A two-helix minibinder against a CinA family protein

The binder covered a surface of a CinA family protein from Alphaproteobacteria made up of strands, a loop and the end of a neighbouring helix, where nonpolar side chains lay among charged ones. All structures and binding outcomes described here were predicted by computation, and none was measured in an assay.

The target sequence was: MSAQEILDLARAEGVMIATAESCTGGMVAVALTDMPGSSHVLERGFVTYSNNAKKEDLDVTPESLSTYGAVSEQVAREMAEGALAHSHADLSVSVTGIAGPGASEHKPEGRVCFGLARKGFRTVTETRDFGAQGRDNVRRLSRDHALALLKRALT

The starting design, 65 residues long, was: DDDEDEEEERELKWIRFQLEILAENAARAKAIDPDGEEARSYLRLYREYAREYRRKLRRYERKRQ

The binder's first helix ran along this surface, while its second reached the target's Glu73 and Arg122. At each step, a script edited the baseline, meaning the best design so far, and the variant was compared with it.

In the first step, changing phenylalanine 17 to tyrosine and glutamate 24 to aspartate was predicted to weaken binding greatly. No reliable complex emerged. Phe17 had rested against the target's Leu116, Val124, Arg152 and Ala153, while Glu24 had formed a salt bridge with that arginine. A hydroxyl may have been costly to bury in this largely nonpolar patch, and aspartate may have been too short for the bridge.

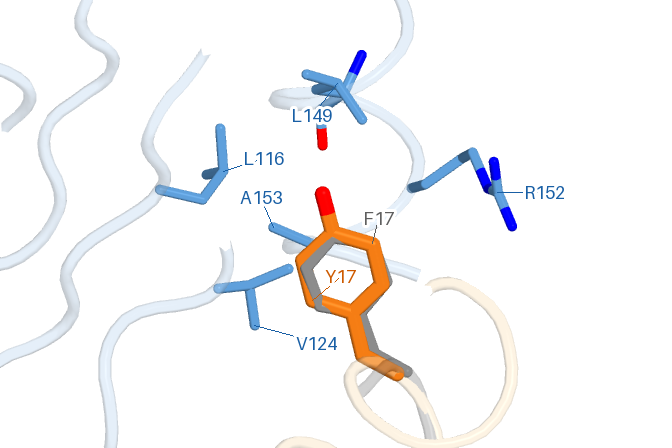
Phenylalanine 17 to tyrosine, overlaid on the earlier pose near Leu116, Val124 and Arg152, with the old side chain gray, the new one orange and target residues blue. These views use one predicted model apiece and draw its polar contacts as dashes; the discussion ignores those that don't recur across predictions.

Through the edits arginine 10 to tyrosine and isoleucine 21 to asparagine, predicted affinity fell. Tyr10 gained hydrogen bonds to the target's Arg118 and Ala153 backbone. Asn21 kept the isoleucine's contacts with the target's Val124 and Glu126 and bonded to its Thr125 backbone. However, the binder's Glu24 and Arg28 lost their salt bridges, and a polar amide was probably a poorer cover for the valine.

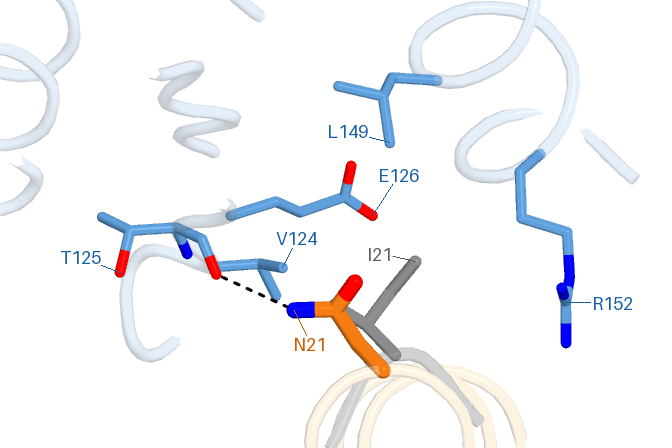
Isoleucine 21 to asparagine, with the target's Val124, Thr125 and Glu126.

The variant changing glutamate 7 to tyrosine and glutamate 20 to serine was predicted to bind better than the baseline, and replaced it. Glu7 had made no lasting contact, whereas Tyr7, like Arg10 in this variant, lay against the target's Phe121, and it also hydrogen-bonded to the Gly120 backbone. Ser20 exchanged a salt bridge with the target's Arg152 for a hydrogen bond. Better coverage of the loop was a plausible cause, though neither edit was tested alone.

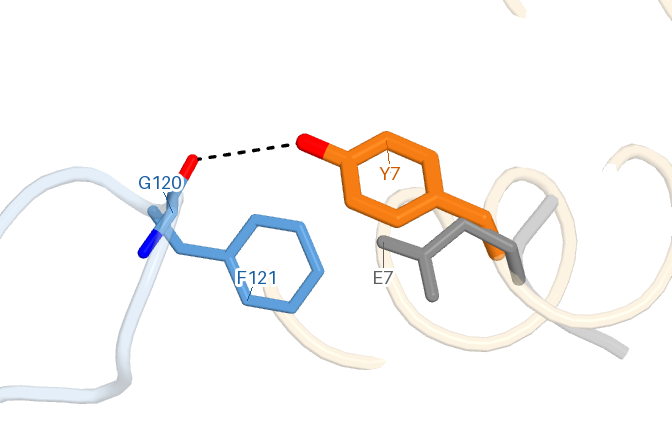
Glutamate 7 to tyrosine, with the target's Gly120 and Phe121.

When lysine 13 to arginine and glutamine 18 to glutamate were introduced, the modelled complex was tighter, and both were carried forward. Position 13 gave up a hydrogen bond to the target's Thr155 backbone for a salt bridge with the target's Glu13. At position 18, a hydrogen bond to the target's Arg122 became a salt bridge. Each edit thus paired opposite charges, and either or both may have helped.

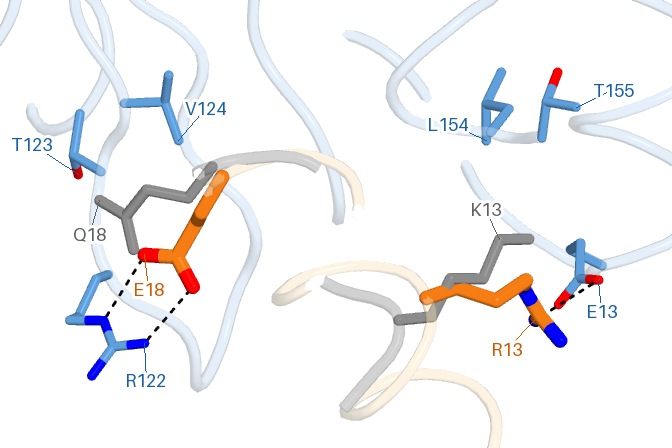
Glutamine 18 to glutamate and lysine 13 to arginine, with the target's Glu13, Arg122, Val124 and Thr155.

Changing tyrosine 7 to isoleucine and glutamate 18 to tyrosine weakened predicted binding. Ile7 only grazed the target's Phe121. Tyr18 still lay against the target's Arg122 and Val124 but had no charge to offer the arginine, and the binder's Arg13 also lost its salt bridge. A new hydrogen bond from Asn25 to the target's Glu126 apparently did not compensate.

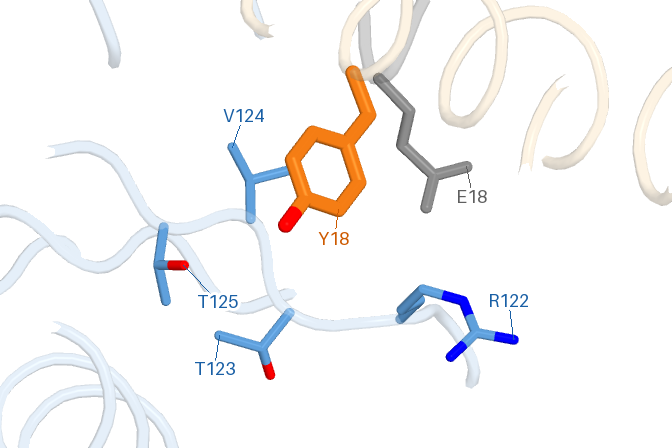
Glutamate 18 to tyrosine, with the target's Arg122 and Val124.

With the edits arginine 16 to leucine and asparagine 25 to histidine, computed affinity dropped. Neither residue at position 16 engaged the target steadily. Asn25 had only brushed the target's Thr125 and Glu126, while His25 packed against Glu126 and hydrogen-bonded to it. The contacts did not explain this decline.

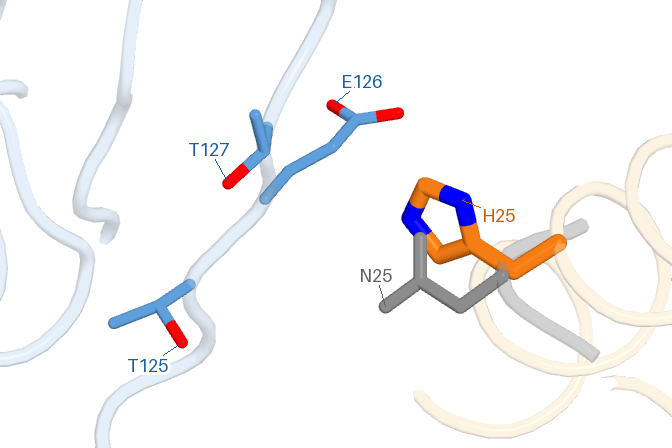
Asparagine 25 to histidine, with the target's Thr125, Glu126 and Thr127.

A variant combining tyrosine 7 to serine, arginine 28 to proline and tyrosine 49 to tryptophan was predicted to be a far worse binder than the baseline. Ser7 no longer reached the target's Phe121, and Pro28 lost the salt bridge to its Glu126. Trp49, on the second helix, kept contact with the target's Arg122. Proline lacks a backbone amide hydrogen and may also have distorted the first helix.

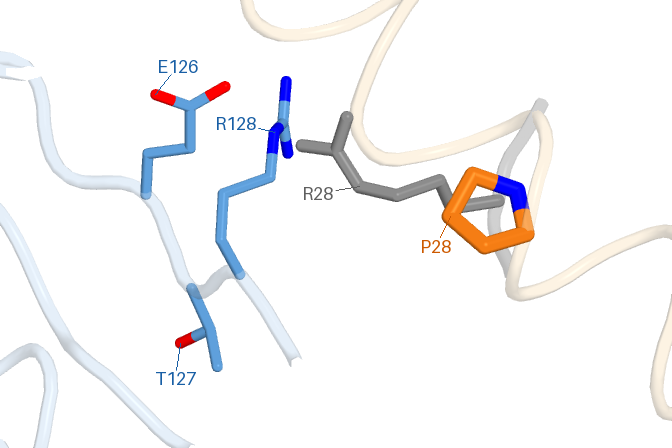
Arginine 28 to proline, with the target's Glu126, Thr127 and Arg128.

When glutamate 18 was changed to leucine and glutamate 24 to phenylalanine, the predicted complex was weaker. Leu18 retained its packing but lost the salt bridge to the target's Arg122. Phe24 traded the bridge to the target's Arg152 for contact with its Glu126 and Arg128. The binder's Arg13 was again unpaired, so the added packing may not have repaid the lost ionic contacts.

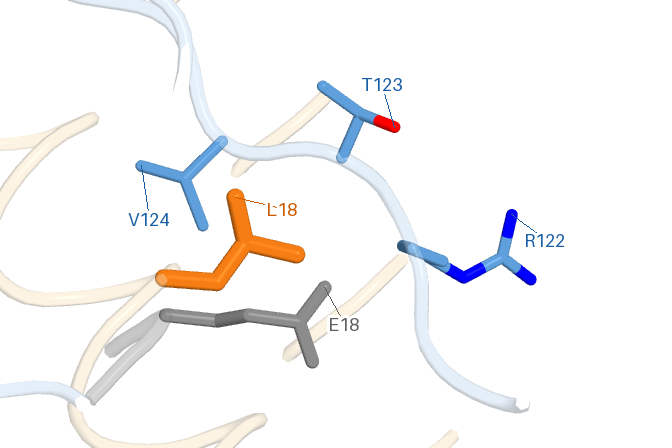
Glutamate 18 to leucine, with the target's Arg122, Thr123 and Val124.

Changing glutamate 18 to leucine and glutamate 24 to aspartate sharply weakened predicted binding. The same salt bridges disappeared, and Asp24 found no steady partner. This variant differed from the previous one only at position 24, so aspartate appeared less suitable there than phenylalanine. It perhaps left a negative charge in the vicinity of the target's Glu126 without reaching its Arg152.

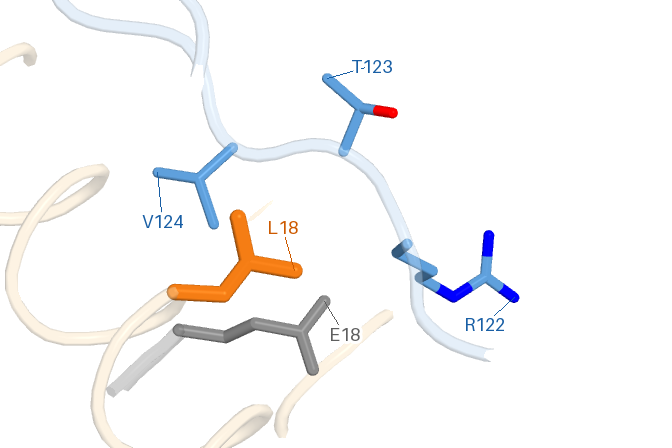
Glutamate 18 to leucine, from the variant with Asp24, beside the target's Arg122 and Val124.

Through arginine 10 to tyrosine, glutamate 18 to aspartate and glutamate 52 to arginine, expected affinity fell steeply. The variant could not be placed on the target with confidence. Arg10 had touched the target's Phe121, and both glutamates had paired with its Arg122. Shortening one acid and reversing the charge of the other plausibly left that arginine poorly matched.

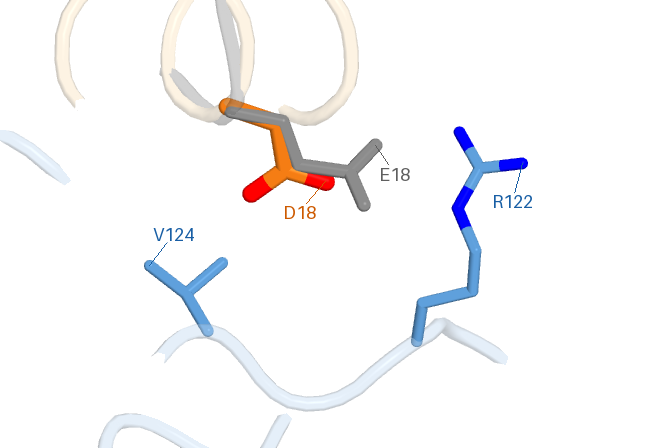
Glutamate 18 to aspartate, overlaid on the earlier pose near the target's Arg122 and Val124.

The variant changing glutamate 11 to methionine, arginine 13 to histidine and glutamate 24 to glycine was a better predicted binder, and became the baseline. Met11 kept contact with the target's Phe121, now through a nonpolar side chain suited to the ring. His13 gave up the salt bridge, instead bonding to the target's Arg152 backbone and resting on its Thr155. Gly24 made no steady contact, losing its bridge to Arg152 but also removing an acid from beside the target's Glu126. Meanwhile Phe17 reached the target's Leu149, and Asn25 bonded to its Thr127 backbone. The helix may have seated better, but no single edit could be credited.

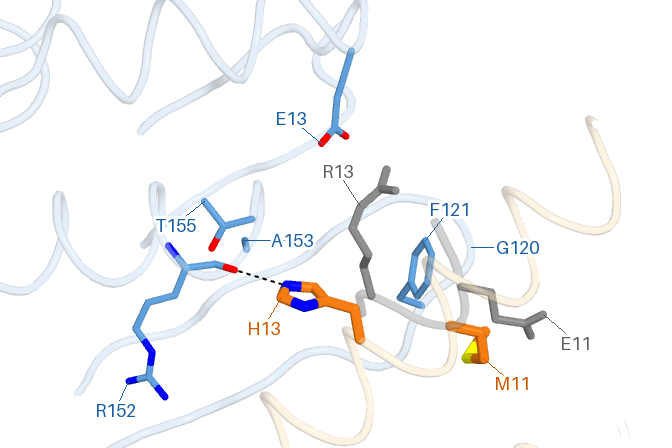
Arginine 13 to histidine and glutamate 11 to methionine, with the target's Glu13, Phe121, Arg152 and Thr155.

When phenylalanine 17 to lysine and tyrosine 49 to phenylalanine were introduced, predicted binding was far weaker. No dependable pose remained. Lysine would have put a positive charge among the target's Leu116, Val124 and Leu149, close to its Arg152, which was probably unfavorable. Phe49 also lacked the hydroxyl with which tyrosine could bond to the target's Arg122.

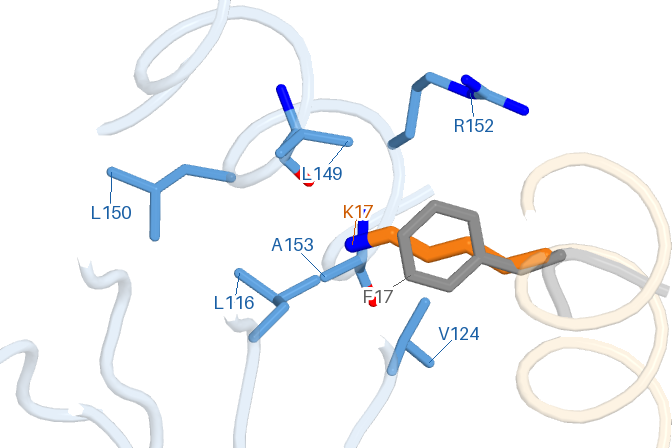
Phenylalanine 17 to lysine, overlaid on the earlier pose near the target's Leu116, Val124, Leu149 and Arg152.

Changing tyrosine 7 to methionine and isoleucine 21 to tyrosine was predicted to weaken binding greatly. Position 7 made only marginal contact before and after. Tyr21 kept the isoleucine's partners, extended to the target's Leu149 and hydrogen-bonded to its Arg152. These gains did not account for the outcome, although the ring may have been too bulky for the site.

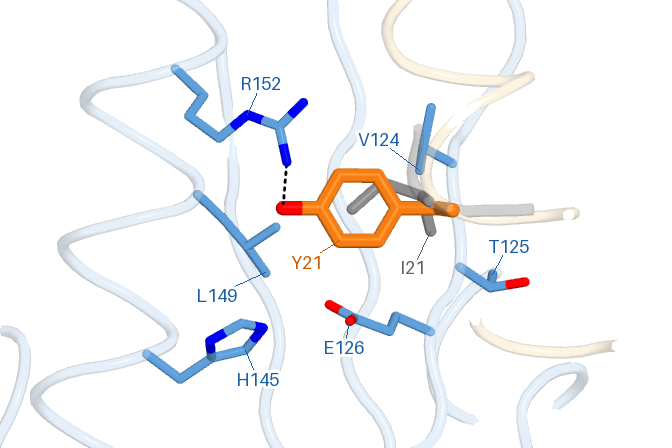
Isoleucine 21 to tyrosine, with the target's Val124, Glu126, Leu149 and Arg152.

With arginine 10 to leucine and histidine 13 to arginine, computed affinity held roughly steady, and the baseline was retained. Arg10 had by then paired with the target's Glu13 while lying near the like-charged Arg118. Leu10 packed against the target's Arg118 and Phe121, and the binder's Arg13 took over both the salt bridge and the repulsion. The charge had essentially moved one helical turn, which may explain the even result.

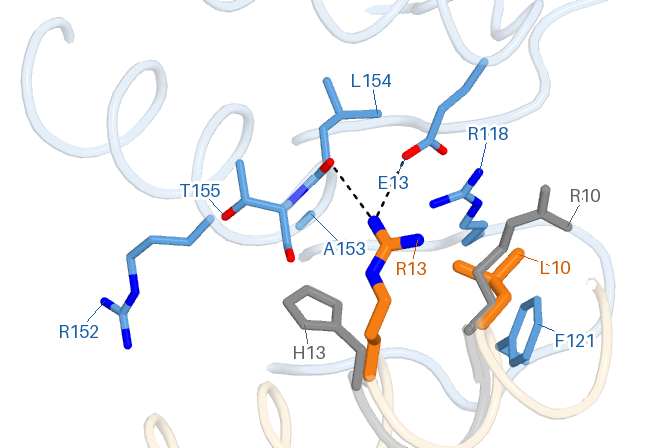
Histidine 13 to arginine and arginine 10 to leucine, with the target's Glu13, Arg118 and Phe121.

The variant changing tryptophan 14 to leucine and isoleucine 21 to tyrosine was expected to bind far worse than the baseline. It yielded no trustworthy complex. Trp14 had spanned the target's Leu116, Arg118, Phe121, Val124 and Ala153 and hydrogen-bonded to its Arg122 backbone. Leucine could supply neither that breadth nor that bond, but Tyr21 had already appeared in a poor variant, so the cost of losing tryptophan remained uncertain.

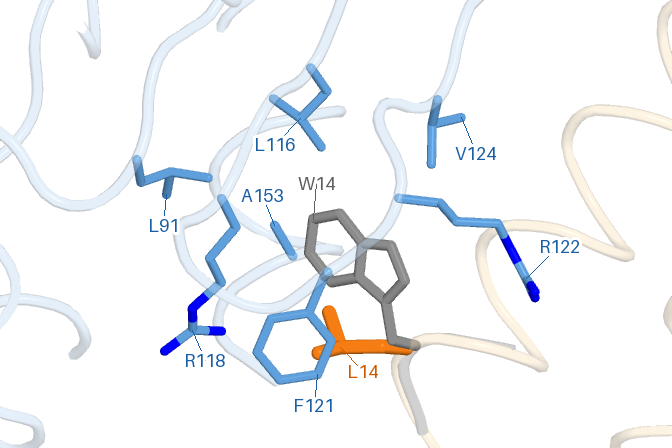
Tryptophan 14 to leucine, overlaid on the earlier pose near the target's Leu116, Arg118, Phe121 and Val124.

When arginine 10 to leucine, histidine 13 to arginine and arginine 59 to glutamate were introduced, the modelled complex was about as tight as before, and the baseline stood. Leu10 and Arg13 repeated their earlier contacts. Position 59, on the second helix, had no lasting contact with the target in either form, which probably explained why reversing its charge made no evident difference.

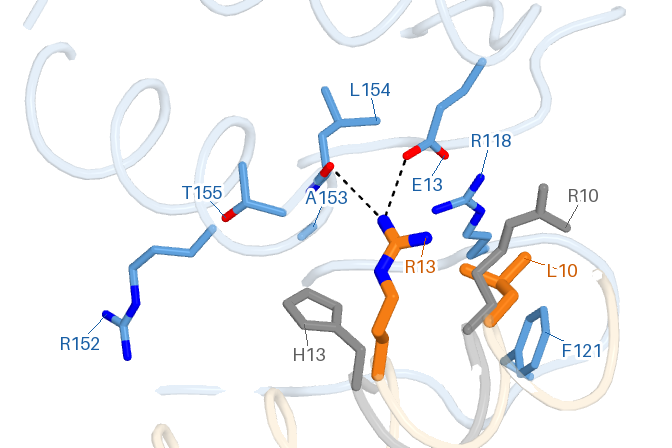
Histidine 13 to arginine and arginine 10 to leucine, from the variant with Glu59, beside the target's Glu13, Arg118 and Phe121.

Changing serine 20 to aspartate and arginine 28 to aspartate weakened predicted binding. Asp20 turned the hydrogen bond with the target's Arg152 into a salt bridge. Arg28, though near the target's Arg111, had bonded to its Thr127 backbone, packed against its Arg128 and paired with its Asp129. The short Asp28 merely grazed Thr127, and Asn25 lost its bond there, losses that may have outweighed the new bridge.

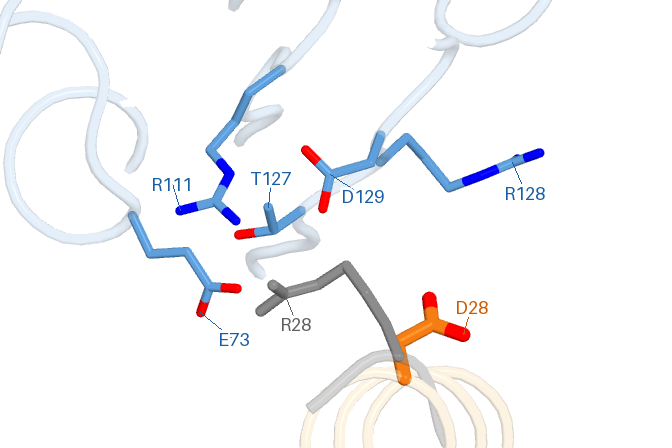
Arginine 28 to aspartate, with the target's Arg111, Thr127, Arg128 and Asp129.

The best design overall came from the eleventh step and carried Tyr7, Met11, His13, Glu18, Ser20 and Gly24. It was predicted to bind far better than the starting design, with a confidently modelled interface.

Its sequence was: DDDEDEYEERMLHWIRFELSILAGNAARAKAIDPDGEEARSYLRLYREYAREYRRKLRRYERKRQ

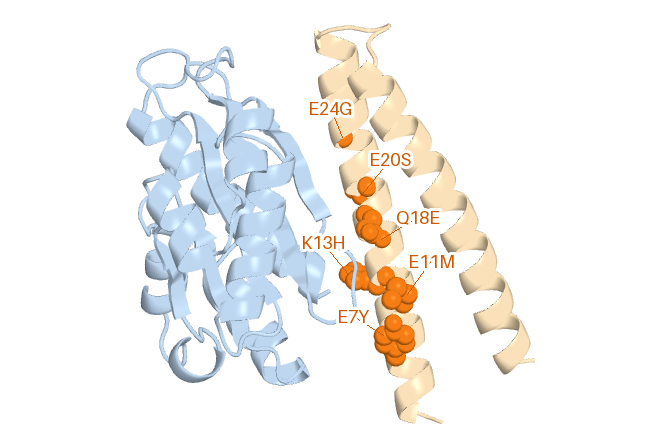
The final complex, with the target pale blue, the binder pale orange and side chains that differ from the start as orange spheres.

Because edits came in groups, the preferences of this target remained inferences. The predictions favored a nonpolar core on the binder's first helix, with the broad ring of Trp14, the unsubstituted ring of Phe17 and the compact Ile21 covering the target's Leu116, Val124, Leu149 and Ala153 between them. Met11 and Arg10 lay against the target's Phe121, and tyrosine was the favored residue at position 7, although its final contact was marginal.

Around that core, the predictions favored polar side chains matched to their neighbours: Glu18, Glu52 and Tyr49 for the target's Arg122, Ser20 for its Arg152, Asn25 for the strand backbone and Arg28 for its Asp129. An arginine at either position 10 or 13 could serve the target's Glu13, and position 24 needed no side chain in the best design. The variants to avoid, by these predictions, were those with added polarity at 17 or 21, a bulky ring at 21, a smaller residue at 14, aspartate at 24, or the loss of Glu18 or Arg28. Extra contacts alone did not ensure tighter predicted binding.